Designing a minibinder against an IrrE N-terminal-like domain

The starting design is an 80-residue helical minibinder, and its target is an IrrE N-terminal-like domain-containing protein.

Target sequence: MGKYEELIIQNNHLHICDSFELPGMFKGFYDNGVILIDKNLSNAKKLEILSEELAHHEITYGNILNVNDIQNKKYELKARRLSSERIITLKGIIDAFKHGVQNLYELACFFEVTEQFILETLEHYKQKHGYSVCCDGYIIQFEPLHVFEHKN

Starting design: MEIEELMEILGSENKPLKRKILREFSEQGVRTIDELIEALEEAIEEFKEWKESANPEDAKVVEAFRQIFIKAREVLLERR

Predicted starting complex, target first:
């Protein structure tokens, strides 16, 4: 069972449907506890879109931001960042390193996302944490991506 | 017409969805209210086709989204 299917099961309180082609160029829709995902997307892309729509749900109903003060651009950026961090956690990056992941392709396979999604997530973490961060006894360097075991 | 002006016309319900709809159509070159109405009509027909082939649970969901598009179209027709 892949990460897309696992995420669907974890969110079975929402109605998630990926059995139809969405109109036009739309890849996903979210409204009021219902998520639609375009049928023709790869599973990697479906996972990315589902995570983004879940972030829209969380922002809208989780009181993460004051909706009266949300500008359109800030809302979309927040959703994208929540999606990235849900799929590609810092602990997950460490786990990928422990499994011998050595390049972007292998990292994308490990997380079951596109290479572009990996790159965007690493840029987000670099903006958030700077060029490195400590996590669980490791140092994660974001440019270039490298994980060092912290021996203290 | 700017997206925020359209959002005021369309009302407060389903704001994130409505913004996504307007942004995507704008990226595809939709510029006027008449063009937006036409794009909505095309999407409404696509949802209808998929509803007809869906199992009952999925059909219900597709119809709910279709109604959101229909309501948006009706509001724009009144303000045109």
């Amino acid at each position: 069972m892949g990460k897309y299917e696992e995420l669907i099961i974890q969110n079975n309180h929402l109605h998630i449907c990926d059995s139809f082609e969405l109109p036009g160029m739309f890849k996903g829709f979210y409204d009021n506890g219902v998520i639609l995902i375009d049928k023709n997307l790869s599973n990697a892309k479906k996972l990315e879109i589902l995570s983004e729509e879940l972030a829209h749900h969380e922002i809208t109903y989780g009181n993460i931001l004051n909706v009266n003060d949300i500008q359109n651009k800030k809302y979309e950026l927040k959703a994208r960042r929540l999606s990235s961090e849900r799929i590609i956690t810092l602990k997950g990056i460490i786990d990928a390193f422990k499994h011998g992941v050595q390049n972007l392709y292998e990292l994308a396979c490990f997380f079951e996302v596109t290479e572009q999604f990996i790159l965007e997530t690493l840029e987000h973490y670099k903006q958030k944490h700077g060029y490195s961060v400590c996590c669980d006894g490791y140092i994660i360097q974001f440019e270039p991506l490298h994980v060092f075991e912290h021996k203290n | 017409m700017e997206i925020e002006e359209l959002m005021e016309i369309l009302g407060s319900e389903n704001k994130p969805l409505k913004r996504k709809i307007l942004r995507e159509f704008s990226e595809q070159g939709v510029r006027t209210i008449d063009e937006l109405i036409e794009a909505l009509e095309e999407a409404i027909e696509e949802f209808k086709e998929w509803k007809e082939s869906a199992n009952p649970e999925d059909a219900k969901v597709v119809e709910a989204f279709r109604q959101i598009f229909i309501k948006a179209r009706e509001v724009l027709l009144e303000r045109r």

The binder's second helix runs past the target's F26 and F29, and its K20 forms a salt bridge with target E53. The third helix meets a target loop around P23. The fourth lies across the target's strands, with binder F65 against target F29, Y30, D31, V34 and L36.

All structures and binding outcomes here are computational predictions, and none has been measured. Each round makes substitutions in the baseline, the best binder so far.

How does a variant with L17P and F47M compare with the baseline in predicted affinity? It falls short. L17, in the second helix, touches target F29 and D31, and F47, in the third, touches target P23. The variant cannot be placed reliably, so its contacts are unknown. Proline may disrupt the helix, but its effect cannot be separated from the methionine's.

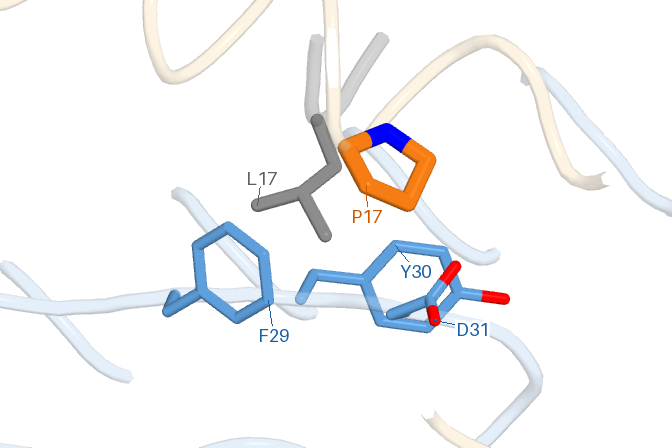
L17P beside target F29, Y30 and D31, with the old side chain gray, the new one orange and the target's residues blue. Throughout, dashed lines are the polar contacts of just the one model drawn; only those that persist from model to model count as bonds in the text.

With L17I and F25W, is modelled binding tightened or loosened? Seemingly neither. In the second helix, I17 keeps target F29 but loses D31, and W25 meets target F26 as the phenylalanine did. Binder K15 gains a salt bridge to target D31, while N14 loses its hydrogen bond there and R23 its salt bridge to target E76. These changes may offset one another, and the baseline stays.

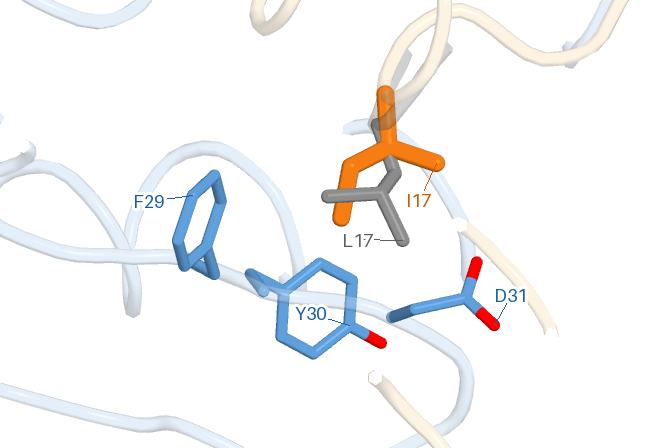
L17I with target F29, Y30 and D31.

Consider W50M, in the third helix. Does it raise, lower or preserve predicted binding? It raises it. Tryptophan spans the target loop from F20 to P23, whereas methionine touches just F20 and P23. Binder F47 now reaches target F29, although D58 loses target C17 and S19. A slimmer, flexible side chain may let the neighbouring hydrophobic surfaces settle together. W50M joins the baseline.

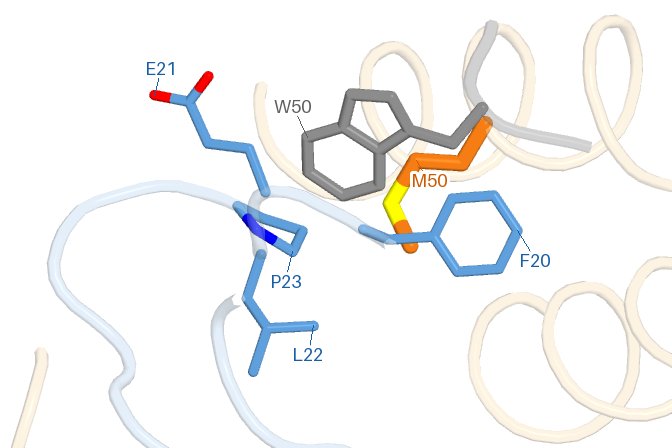
W50M with target F20, E21, L22 and P23.

Are F25L and E46R together predicted to improve on this baseline? No, they are a step backward. L25 still touches target F26. In the third helix, R46 stays against target P23 but trades glutamate's hydrogen bond with the backbone of target G24 for one with that of E21. Binder F69 gains target F26, while M50 loses target P23 and L17 loses target D31. The charge reversal may shift the loop's fit, though either substitution could be responsible.

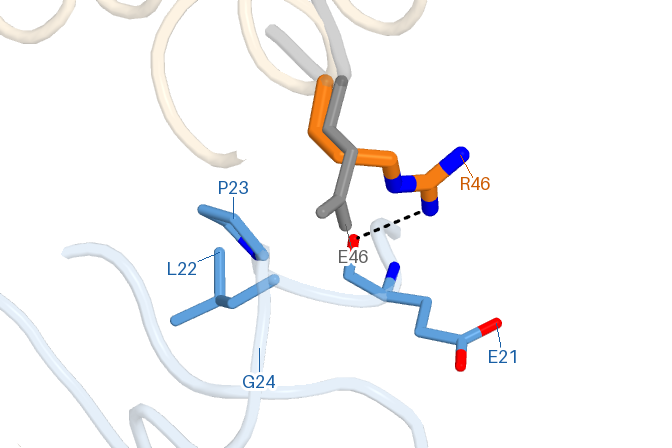
E46R with target E21, L22, P23 and G24.

Is E24Y, in the second helix, a predicted improvement or a regression? A regression. Tyrosine lies against target F26, as glutamate did. Binder K15 and R19 gain contacts around target V67 to I70, but N14 and L17 lose target D31, and K20 loses its hydrogen bond to the backbone of target G28. The ring may displace the helix at a net cost.

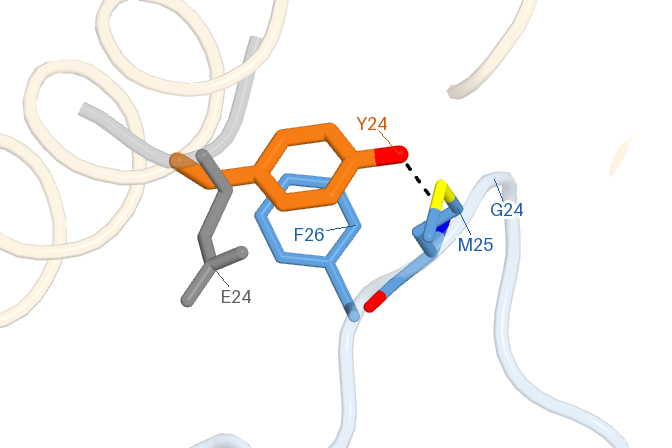
E24Y with target G24, M25 and F26.

Which way does computed affinity move with E24D? Downward. Aspartate keeps the charge and the contact with target F26, yet binder K20 again loses target G28. Since a larger and a smaller replacement both cost this bond, glutamate may have the right length and charge to support the nearby lysine.

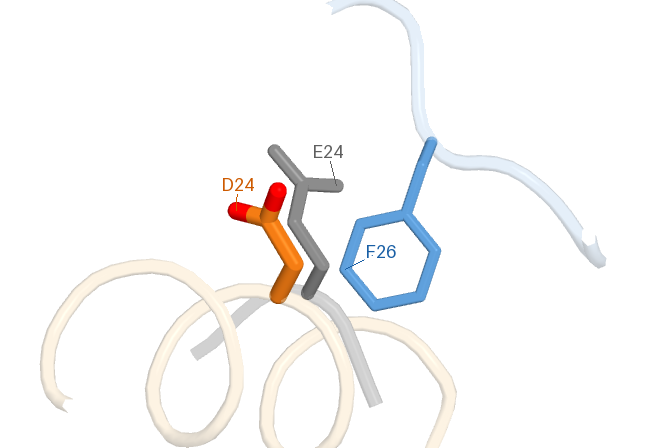
E24D with target F26.

How do A54L and F69Y together compare with the baseline in predicted affinity? They fall far short. A54 sits in a binder loop against target F20, and F69 in the fourth helix against target F29. No dependable binding arrangement emerges for the variant. Leucine could crowd the loop, or tyrosine's hydroxyl could be unwelcome in a nonpolar spot, and this round cannot say which.

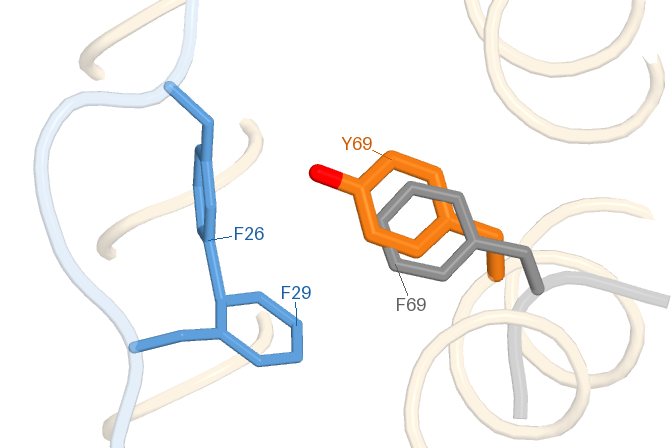
F69Y with target F26 and F29.

With F69Q alone, is modelled binding tightened or loosened? Greatly loosened, by the look of it. A polar amide replaces the ring that meets target F29, and again the binder's position is uncertain. The phenylalanine probably matters for that aromatic contact, for the binder's own core, or for both.

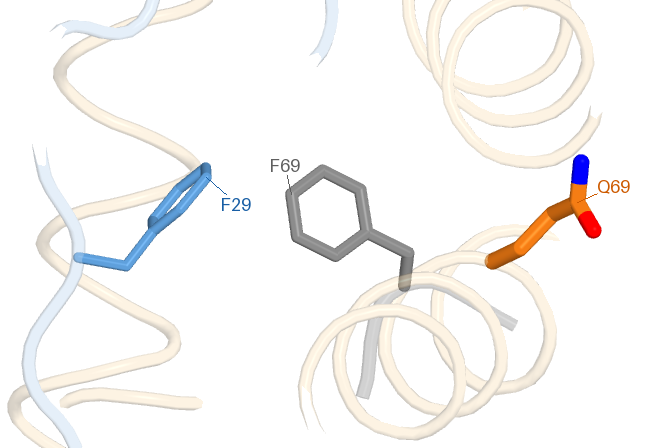
F69Q with target F29, the variant overlaid on the earlier design's pose.

Now take K20R, in the second helix. Does it raise, lower or preserve predicted binding? It lowers it. Arginine keeps the salt bridge to target E53 and adds packing and a hydrogen bond with target H56, but gives up the backbone of target G28. Lysine's compact tip seems better suited to serving G28 and E53 at once.

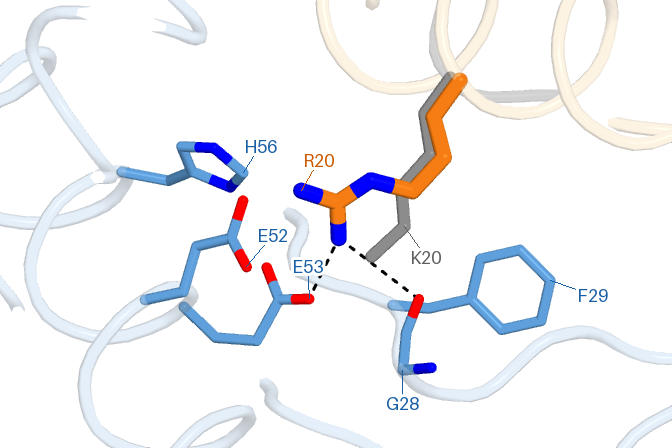
K20R with target G28, F29, E52, E53 and H56.

Is R19Y, also in the second helix, predicted to be an improvement? Yes, it is. In the baseline, R19 has no consistent partner on the target. Tyrosine rests against target N72 and E76, and binder K15 gains hydrogen bonds to the backbone of target V67 and I70. A broad ring with a polar tip plausibly suits this polar helix face and steadies its neighbours. R19Y is carried forward.

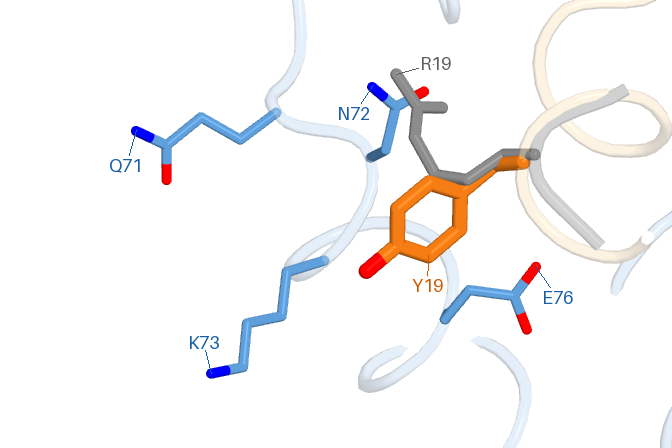
R19Y with target Q71, N72, K73 and E76.

In modelled binding, is E57F an improvement or a regression? Neither; it performs on par. This fourth-helix position touches target H15 with either side chain, and no other contact changes. The ring apparently adds little here, so the baseline keeps glutamate.

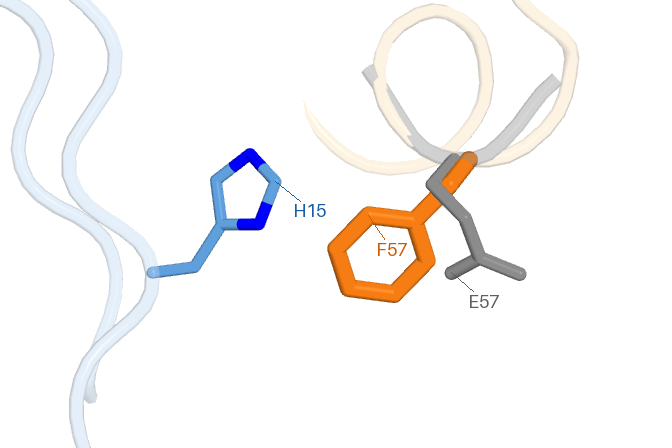
E57F with target H15.

Which way does computed affinity move with S12P and V61A? Upward. S12, in the loop before the second helix, only grazes target N68, and proline has no lasting contact. In the fourth helix, V61 rests on target H15 and V34, which alanine merely brushes, while binder D58 regains target C17. Proline may stiffen the loop, or alanine may let the helix settle closer, but neither is tested alone. Both enter the baseline.

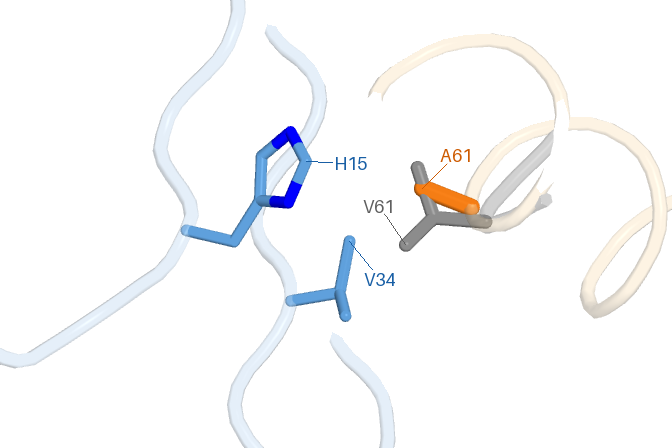
V61A with target H15 and V34.

How does Y19L compare with this baseline in predicted affinity? It falls short. Leucine keeps target N72 but touches Y75 in place of E76. Binder E4, N14 and K15 gain contacts, and R23 is no longer close to the like-charged target R80, yet P16 loses target V67 and L17 loses target D31. A nonpolar branch seems a poorer fit here than tyrosine's ring.

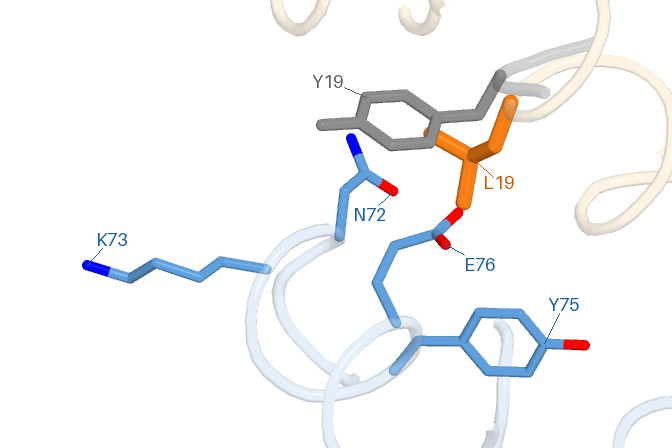
Y19L with target N72, K73, Y75 and E76.

With I21F and E46L, is modelled binding tightened or loosened? It appears to be much loosened. F21, in the second helix, meets target F26 as isoleucine did. L46 keeps target P23, but its side chain cannot hydrogen-bond to the backbone of target G24. Binder P16 also loses target V67, and L17 loses target D31. The missing bond and the added bulk are both plausible causes.

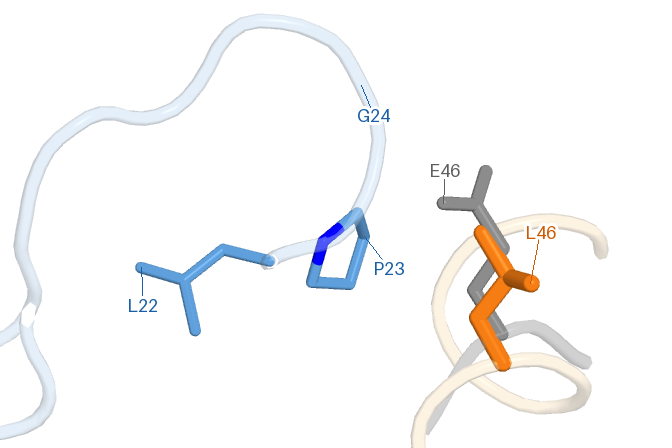
E46L with target L22, P23 and G24.

Consider K20Y. Does it raise, lower or preserve predicted binding? It lowers it. Tyrosine bonds to the backbone of target G28 and lies against target F26 and F29, but forfeits the salt bridge to E53. Binder L17 loses target F29, and K15 switches its backbone bond from target V67 to N68. Arginine and tyrosine each keep half of lysine's role, which suggests that both halves matter.

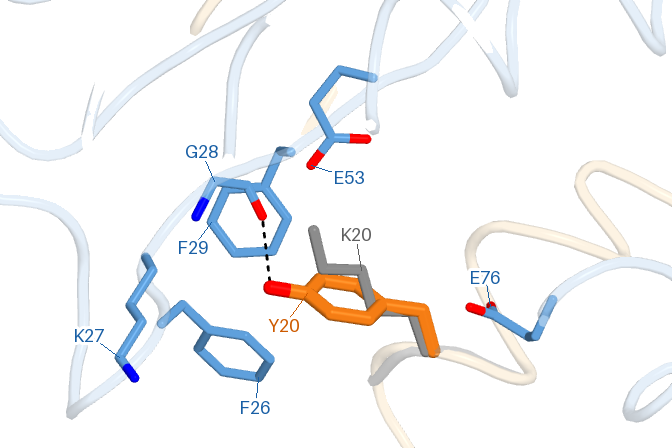
K20Y with target F26, K27, G28, F29, E53 and E76.

Are Y19R and F65M predicted to improve on the baseline? No, they are a large step backward. R19 touches target N72 but not E76. Binder K15 loses target I70, P16 loses target V67, and R23 loses its salt bridge to target E76. In the fourth helix, M65 reaches the same strand residues as phenylalanine. Undoing the earlier gain from tyrosine probably contributes, leaving methionine's share unknown.

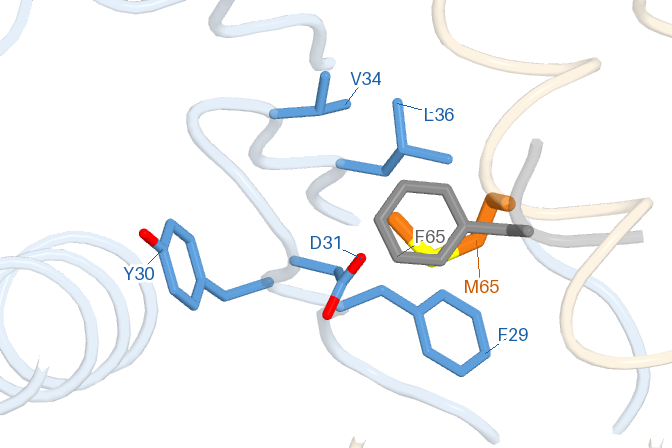
F65M with target F29, Y30, D31, V34 and L36.

Is L17F a predicted improvement or a regression? A regression. The ring keeps target F29 but, like isoleucine, loses D31. Binder I21 gains target F29 while F69 loses it, and the drop comes despite R23 leaving the vicinity of target R80. The extra bulk may disturb how the binder's side chains share F29.

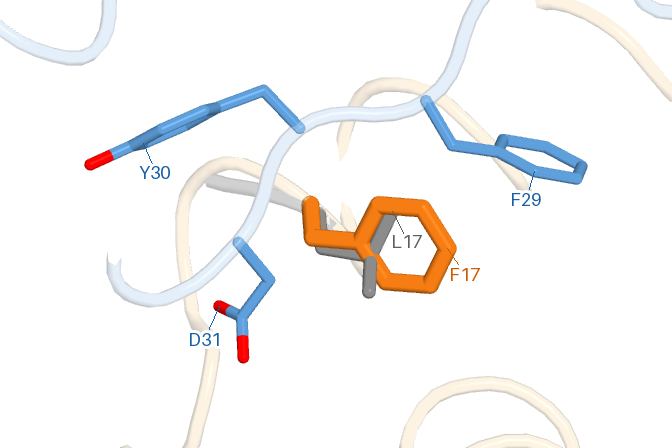
L17F with target F29, Y30 and D31.

The best design overall carries S12P, R19Y, W50M and V61A. It is predicted to bind far better than the starting design, and its interface is modelled with confidence.

Final design: MEIEELMEILGPENKPLKYKILREFSEQGVRTIDELIEALEEAIEEFKEMKESANPEDAKAVEAFRQIFIKAREVLLERR

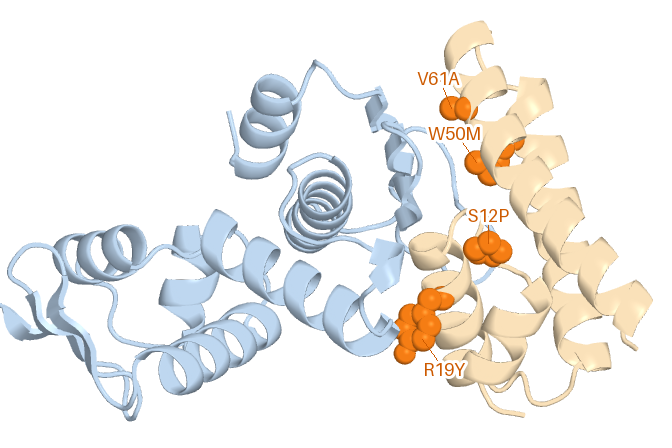
The whole final complex, with the target pale blue, the binder pale orange and the side chains that differ from the start as orange spheres.

What, then, does this target want from a binder? The predictions favor a hydrophobic cluster around target F29, with leucine at binder position 17 and phenylalanine at 47, 65 and 69, though 47 and 65 are never varied alone. They favor methionine over tryptophan at 50, against target F20 and P23, and tyrosine at 19, against target N72 and E76. Lysine at 20 joins target G28 and E53, apparently supported by glutamate at 24. Glutamate at 46, bonded to the backbone of target G24, seems worth keeping, although the evidence comes from paired substitutions. Proline at 12 and alanine at 61 are favored as a pair, while 57 accepts glutamate or phenylalanine.

The predictions argue against glutamine at 69, phenylalanine at 17, leucine at 19, aspartate or tyrosine at 24, and any replacement at 20 that keeps only part of lysine's bonding. Added bulk is no general gain, and each side chain is best judged together with its effect on its neighbours' contacts.